# Mutating a nanobody against a Pseudomonas HicB-like antitoxin domain protein

The target, a HicB-like antitoxin domain-containing protein from Pseudomonas: MHYPIIIEWGDERTAPGIEIPDIPGAVTAGATFEEAYDAAIEIVQTLLQKIRAEGLQIPLPTSVNKHRDNPEFAGRGWGMLKI

The starting binder, a 126-residue nanobody: EVQLVESGGGLVQPGGSLRLSCAASGRTSSIKTMAWFRQAPGQEREFVAGIIWAGGRTLYADSVRGRFTNSRDNSKNTLYLQMNSLRAEDTAVYYCAAGTRNALIGYYPGIGLDYWGQGTLVTVSS

Co-folded model of the target and the binder:
């Protein structure tokens, strides 16, 4: 499964981070983007395991193009989280 | 082990302001994420605001965006929640939570948050 992610590269005052639009309220950070990405993999895998164990419907990934037209996400950098 | 203690709750009129504090003690060097949740009677616990400690990345629930502000005191291991323009629907017990991962999923409060305080009551009433 591939979730579109919003990439925050960070600067001198903010850490690199990731937002996952199809998993509401999901954010990660790290000292590097790789750490933020690894944190995203771990927390999403944990979430999906918990949702499946409860017999509930998992949040499904949608396309980057669906999110790119949202004004809230204008000008953002995009990638994919492979689960 | 980490202990979290909330304070600053109380009775306030609609339109008023209140500042909550969450003091962390114990093995605080392992904390990477802190957040506020709230629970009104008869409702599930809901995410209010969170911060990933490194770099100060913040996240807010839509219902409080623009009214509530997370901040931290670098010297005291303390998370603050400044609550402005309070409304009756903000009435709840407010809980502080902390986790050891650089990740927060606000919609799912049991994920990545291992430590919880006992809560502080906020009542917004005329």
């Amino acid at each position: 499964m591939h979730y579109p992610i919003i990439i925050e590269w960070g600067d001198e005052r903010t850490a690199p981070g990731i937002e996952i639009p199809d998993i509401p309220g999901a954010v990660t950070a790290g000292a590097t983007f790789e750490e933020a990405y690894d944190a995203a993999i771990e927390i999403v895998q944990t979430l999906l395991q918990k949702i499946r164990a409860e017999g509930l419907q998992i949040p499904l990934p949608t396309s980057v193009n669906k999110h790119r037209d949202n004004p809230e996400f204008a000008g953002r950098g995009w990638g994919m989280l492979k689960i | 082990e980490v202990q979290l203690v909330e304070s600053g709750g109380g009775l306030v009129q609609p339109g008023g302001s209140l500042r909550l504090s969450c003091a962390a003690s114990g093995r605080t060097s392992s904390i990477k994420t802190m957040a506020w949740f709230r629970q009104a009677p008869g409702q599930e616990r809901e995410f209010v605001a969170g911060i990933i400690w490194a770099g100060g990345r913040t996240l807010y629930a839509d219902s409080v965006r623009g009214r509530f502000t997370n901040s931290r005191d670098n010297s005291k291991n303390t998370l603050y929640l400044q609550m402005n323009s309070l409304r009756a629907e903000d009435t709840a017990v407010y809980y502080c939570a902390a986790g050891t991962r650089n990740a927060l999923i606000g919609y799912y409060p049991g994920i990545g948050l291992d430590y919880w305080g006992q809560g502080t009551l906020v009542t917004v009433s005329s």

The site centred on a target strand, A26 to A29, and a neighbouring helix carrying I43, L47, K50 and I51. In the starting model, the nanobody's CDR3 made backbone hydrogen bonds along that strand and laid hydrophobic side chains on the helix, while CDR2 packed on the strand and reached target E8 and G17. Numbering is sequential along each chain and follows no antibody scheme.

The structures and the effect of every mutation were inferred from computational predictions, not measured. Each round was built on the running best and compared with it.

## Round 1: G56R

In the G56R variant, predicted recognition of the target was intact. Neither glycine nor arginine made a lasting contact from this CDR2 position, so the new charge apparently had no partner. Binder L104 stopped packing on target V27 at no evident cost. The starting design remained the running best.

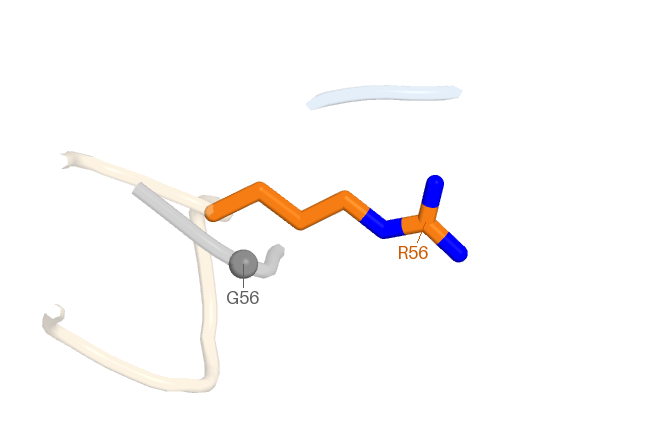
G56R, with the old side chain gray and the new one orange; target residues, blue in these close-ups, are too distant to appear here. These views use one predicted model apiece and draw its polar contacts as dashes; the description keeps to bonds found in a majority of the models.

## Round 2: G55Y and G106E

When G55Y and G106E were introduced, the modelled complex was tighter. In CDR2, G55 had only grazed the target loop at R13 to A15. The tyrosine packed on target A15, A29, G30 and A31 and hydrogen-bonded to the A31 backbone. In CDR3, E106 kept the glycine's backbone bond to target G25 and added packing there, while binder R57 lost touch with target G17.

Small target residues leave room for a ring to lie close to the backbone, which may explain the gain, though this round could not separate the two mutations. Both were carried forward.

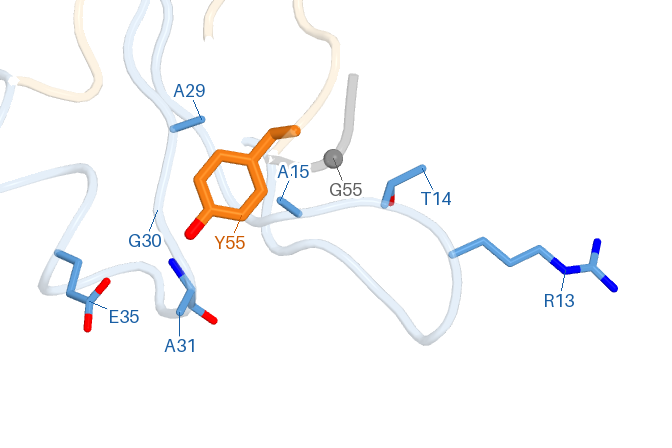
G55Y beside target R13 to A15 and A29 to A31.

## Round 3: Y107F

As a result of Y107F, predicted affinity held. In CDR3, Y107 had made a backbone bond to target P24 and packed on P24, L47, I51 and P59. Phenylalanine kept only the P24 packing, and binder L104 again slipped off target V27. The hydroxyl seemed dispensable, although the contacts did not explain why those losses cost so little. Tyrosine stayed.

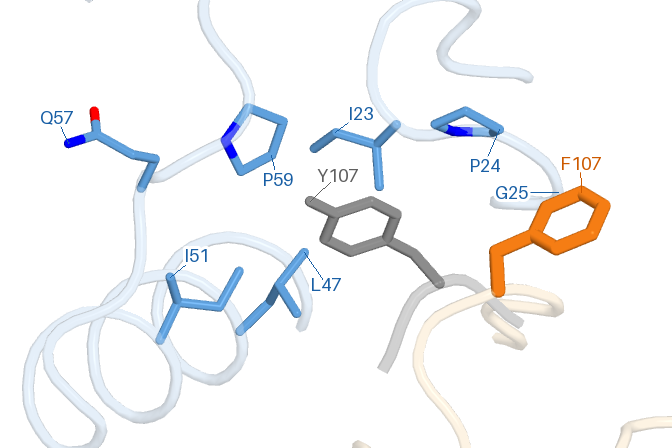
Y107F with target P24, L47, I51 and P59.

## Round 4: I105V

Variant I105V behaved in the model as a binder equivalent to the running best. The CDR3 isoleucine had packed on target A26, I43 and L47, whereas valine, one carbon shorter, reached only I43. Binder R57 picked up target A29. A smaller branched hydrophobe was apparently enough here, but it offered no advantage and was not kept.

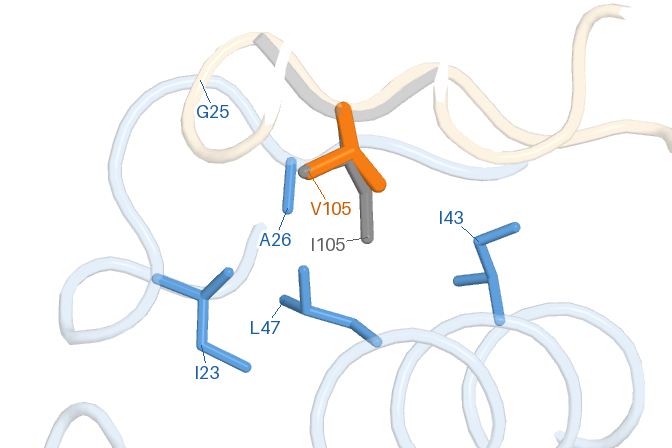
I105V with target A26, I43 and L47.

## Round 5: R57S and E106L

Predicted binding after R57S and E106L was far worse than that of the running best. The model could no longer place the nanobody reliably, so there were no new contacts to read. In CDR2, R57 had formed a salt bridge with target E19 and a hydrogen bond to the T28 backbone, while E106 had sat against target G25. Serine has neither arginine's charge nor its reach, a plausible cause, but the leucine could also have contributed. Both were dropped.

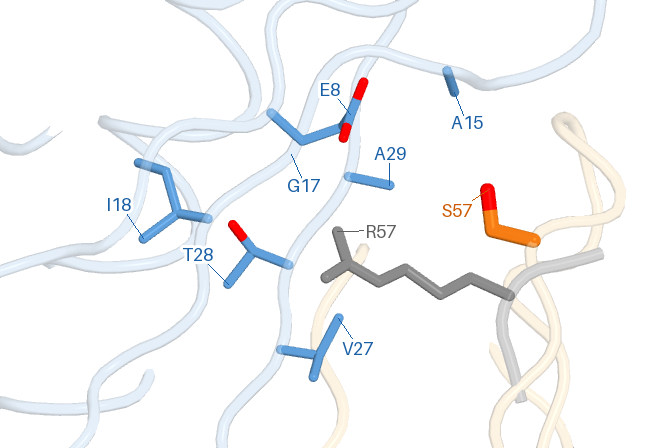
R57S near target E8, G17, V27 and T28.

## Round 6: L104F and Y107D

The L104F/Y107D mutant was expected to bind less avidly than the running best. In CDR3, F104 retained the backbone bond to target V27 but lost the leucine's packing on it. D107 merely brushed target P24, giving up the tyrosine's backbone bond and its contacts with L47, I51 and P59.

Similar contacts had vanished harmlessly in round 3, so their loss alone was a weak explanation. A carboxylate beside a hydrophobic patch, or the extra bulk at 104, may have mattered more. Neither mutation was kept.

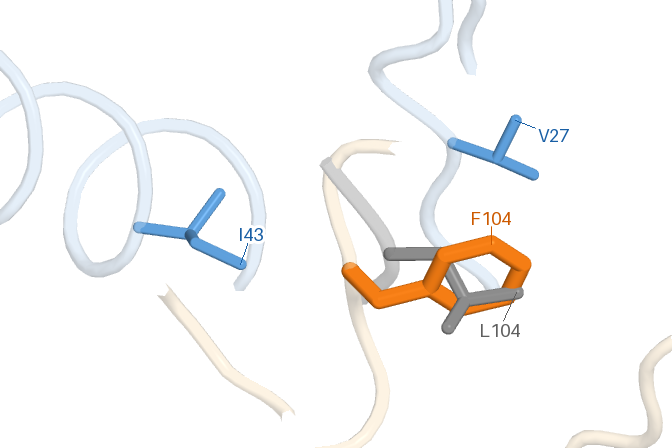
L104F with target V27 and I43.

## Round 7: L59K

In the L59K variant, computed recognition of the target was essentially unchanged. The CDR2 leucine had packed on target G25. Lysine kept that contact, added V27 and formed a salt bridge with target E19. An exposed ion pair often does little more than repay the cost of shedding water, which may be why nothing was gained. Leucine stayed.

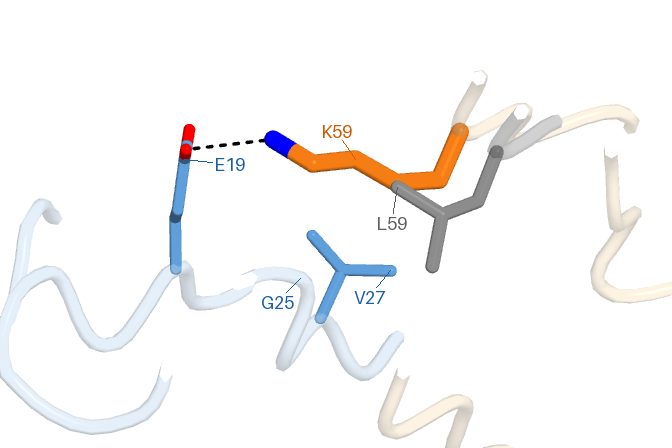
L59K with target E19, G25 and V27.

## Round 8: R57F and L104W

When R57F and L104W were introduced, the predicted complex was much weaker, with no dependable binding arrangement. Phenylalanine could not supply the arginine's salt bridge to target E19 or its hydrogen bond to T28, and tryptophan put a large ring where leucine had fitted against target V27. The result echoed the earlier removal of R57, but again a second mutation clouded the cause. The pair was discarded.

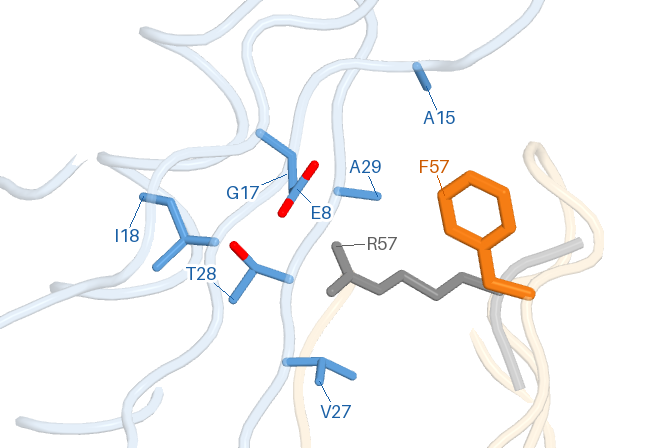
R57F, laid onto the earlier design's pose, near target E8, G17, V27 and T28.

## Round 9: R101L and A103L

As a result of these CDR3 mutations, R101L and A103L, predicted affinity decreased. R101 had formed a salt bridge with target E42, whereas L101 found no stable partner. A103 had fitted against target T28 and I43, and L103 touched only I43.

Binder N102 also lost its backbone bond to target A29, and Y55 its bond to target A31. New contacts from binder R57 and Y108 did not compensate. The missing charge, crowding between strand and helix, or both could have been responsible. The running best stood.

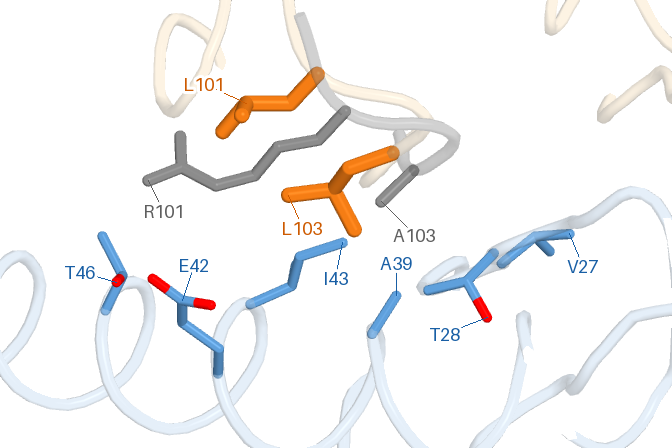
A103L and R101L with target T28, E42 and I43.

## Round 10: A54I and G112I

Variant A54I/G112I behaved in the model as a greatly improved binder. In CDR2, A54 had made no lasting contact. I54 packed on target A15, A29 and G30 and formed a backbone bond with A15. In CDR3, I112 only grazed target I43, as the glycine had.

Binder Y55 gave up target A15, G30 and A31, packing instead on E8 and G17 and hydrogen-bonding to E19. The isoleucine seemed to take over the tyrosine's old seat, letting CDR2 cover more surface. That points toward position 54, but neither mutation was tested alone. Both entered the running best.

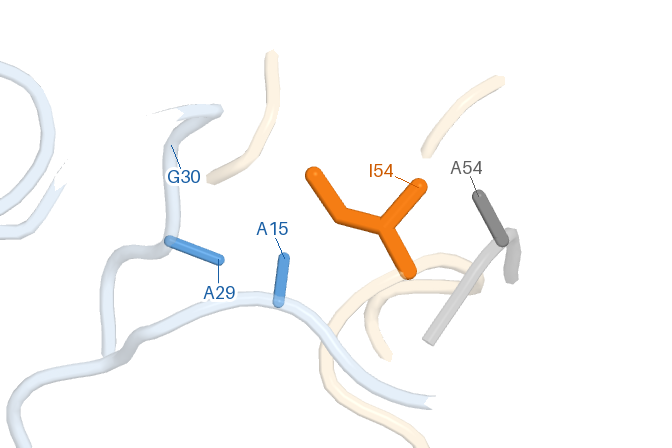
A54I with target A15, A29 and G30, the old binder laid onto the new pose.

## Round 11: Y55G

Predicted binding after Y55G was far worse than that of the running best. The tyrosine had covered target E8, G17, E19, V27 and A29, with a hydrogen bond to E19. Glycine just skimmed target R13 and A15, and binder I54 lost its backbone bond to A15.

This single reversion isolated the value of Y55 in this background. The ring probably both buried surface and helped hold its neighbour in position. Tyrosine was retained.

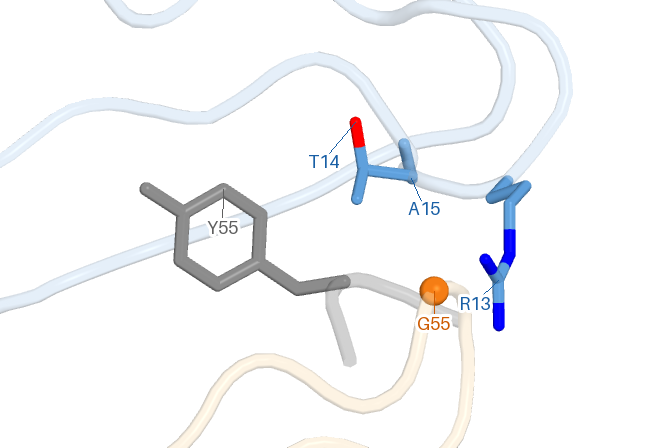
Y55G near target R13, T14 and A15, the old binder laid onto the new pose.

## Round 12: I54F and L104Y

The I54F/L104Y mutant was expected to bind much less avidly than the running best. F54 kept none of the isoleucine's contacts with target A15, A29 and G30. Binder Y55 moved back toward target G30 and A31, abandoning E8, G17 and E19. Y104, like F104 earlier, held the backbone bond to target V27 without packing on it.

Rings may fit poorly at either position, and the CDR2 arrangement from round 10 was undone. Neither mutation was adopted.

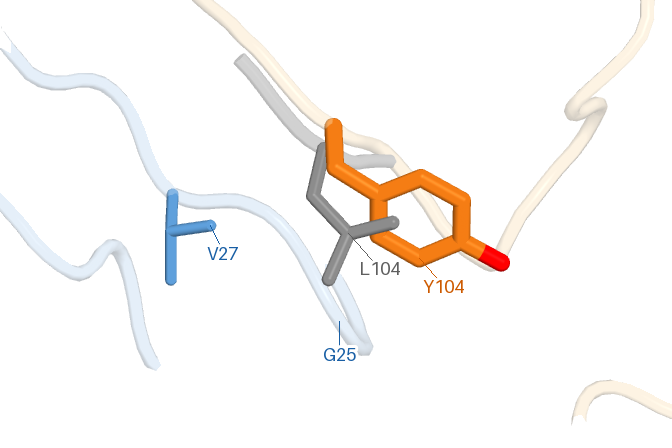
L104Y with target G25 and V27.

## Round 13: L104R and I111T

In the L104R/I111T variant, predicted recognition was far poorer, and the model settled on no trustworthy pose. L104 had rested on target V27, and I111, in CDR3, on target T46, L47 and K50. Both mutations put polar groups where hydrophobic side chains had packed, a likely burden, though their shares could not be separated. Both were dropped.

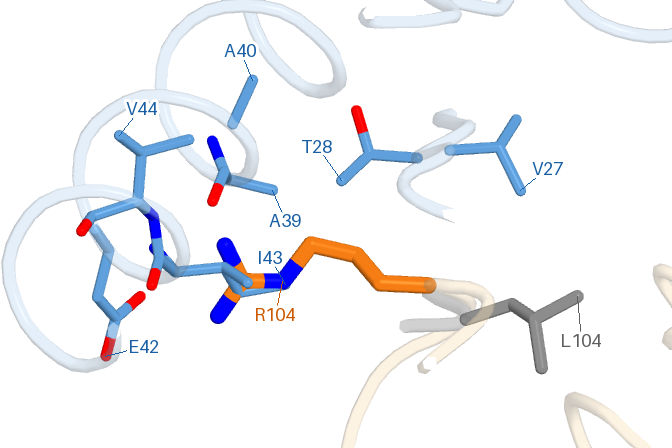
L104R, laid onto the earlier design's pose, near target V27, T28, E42 and I43.

## Round 14: I52T and I111R

When I52T and I111R were introduced, the modelled complex was much weaker and the nanobody shifted on the target. In CDR2, I52 had packed across target V27, T28 and A29, but threonine scarcely reached A29. R111 exchanged the isoleucine's helix packing for a backbone hydrogen bond with target K50 and a salt bridge to target E54. Binder I54 also came away from target A15 and A29.

The new polar bonds apparently could not make up for lost hydrophobic packing. The running best was unchanged.

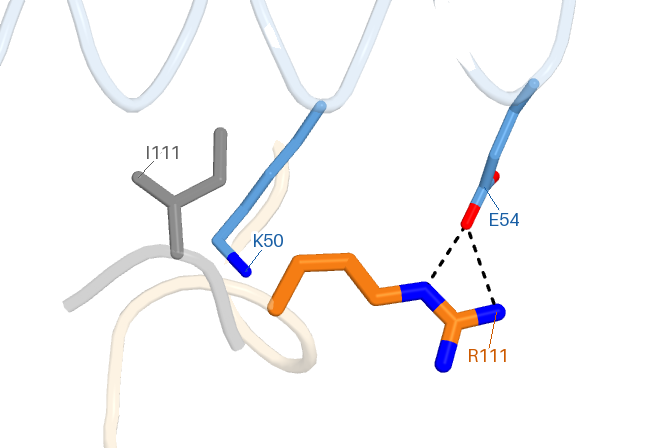
I111R with target K50 and E54, the old binder laid onto the new pose.

## Round 15: I111Y

As a result of I111Y, predicted affinity increased. The tyrosine packed on target T46 and K50 but dropped the isoleucine's contact with L47, while binder I105 regained target I43.

A broad ring can lie against a threonine methyl and a lysine's aliphatic stem while leaving its hydroxyl in water. That might explain why it fared better than the threonine and arginine variants, although those carried second mutations and the contacts alone showed no clear gain. I111Y joined the running best.

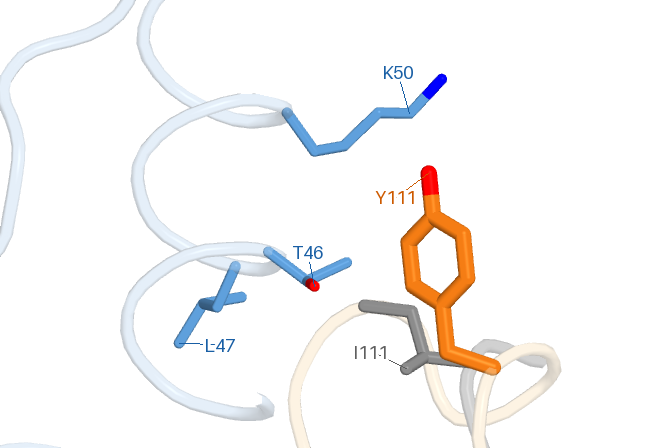
I111Y with target T46, L47 and K50.

## Round 16: I105S and Y107R

Variant I105S/Y107R behaved in the model as a severely compromised binder. I105 had packed on target I43 and L47, and Y107 on L47 and I51. Serine made only glancing contacts with target P24 to A26 and L47, and arginine only with P24. The pose shifted, and binder I54 lost its hold on target A15 and A29.

Since valine and phenylalanine had each been tolerated at these positions, the loss of hydrophobic character was the likely problem. Neither mutation was kept.

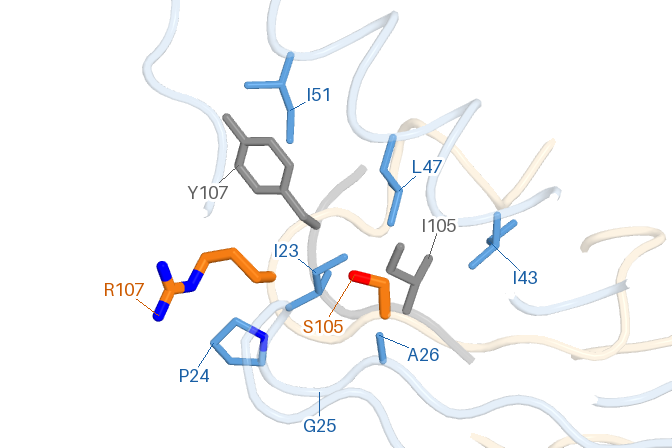
I105S and Y107R with target P24, I43, L47 and I51.

## The resulting design

The overall best came from round 15 and carried A54I, G55Y, G106E, I111Y and G112I. Its interface was modelled with confidence, and it was predicted to bind far better than the starting nanobody.

Its sequence: EVQLVESGGGLVQPGGSLRLSCAASGRTSSIKTMAWFRQAPGQEREFVAGIIWIYGRTLYADSVRGRFTNSRDNSKNTLYLQMNSLRAEDTAVYYCAAGTRNALIEYYPGYILDYWGQGTLVTVSS

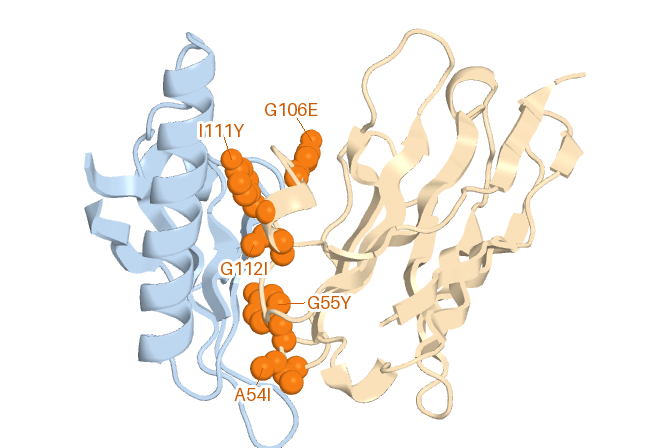
The whole final complex, with the target pale blue, the binder pale orange and side chains that differ from the start as orange spheres.

## What this target wants from a binder

Along the target strand, the predictions favored backbone pairing from binder N102 and L104 to target A29 and V27, with hydrophobic cover from CDR2. That meant I52 on the strand, isoleucine at 54 against target A15, A29 and G30, and tyrosine at 55 reaching target E19. Y55 had the clearest support from a single mutation.

Against the target helix, they favored a branched hydrophobe at binder 105 and aromatics at 107 and 111, alongside the unmutated Y108, together covering target I43, T46, L47, K50 and I51. At the edges, the best design kept R57 beside acidic target residues, ultimately E8, and R101 paired with target E42. Binder positions 56 and 59 each accepted a positive charge without predicted benefit.

The predictions argued against removing either arginine, enlarging binder 103 or 104, placing phenylalanine at 54, or putting small polar or charged side chains at 52, 105, 107 or 111. Those warnings all came from paired mutations, so each is tentative. Overall, the models favored well-fitted packing, and neither the K59 nor the R111 salt bridge came with a predicted gain.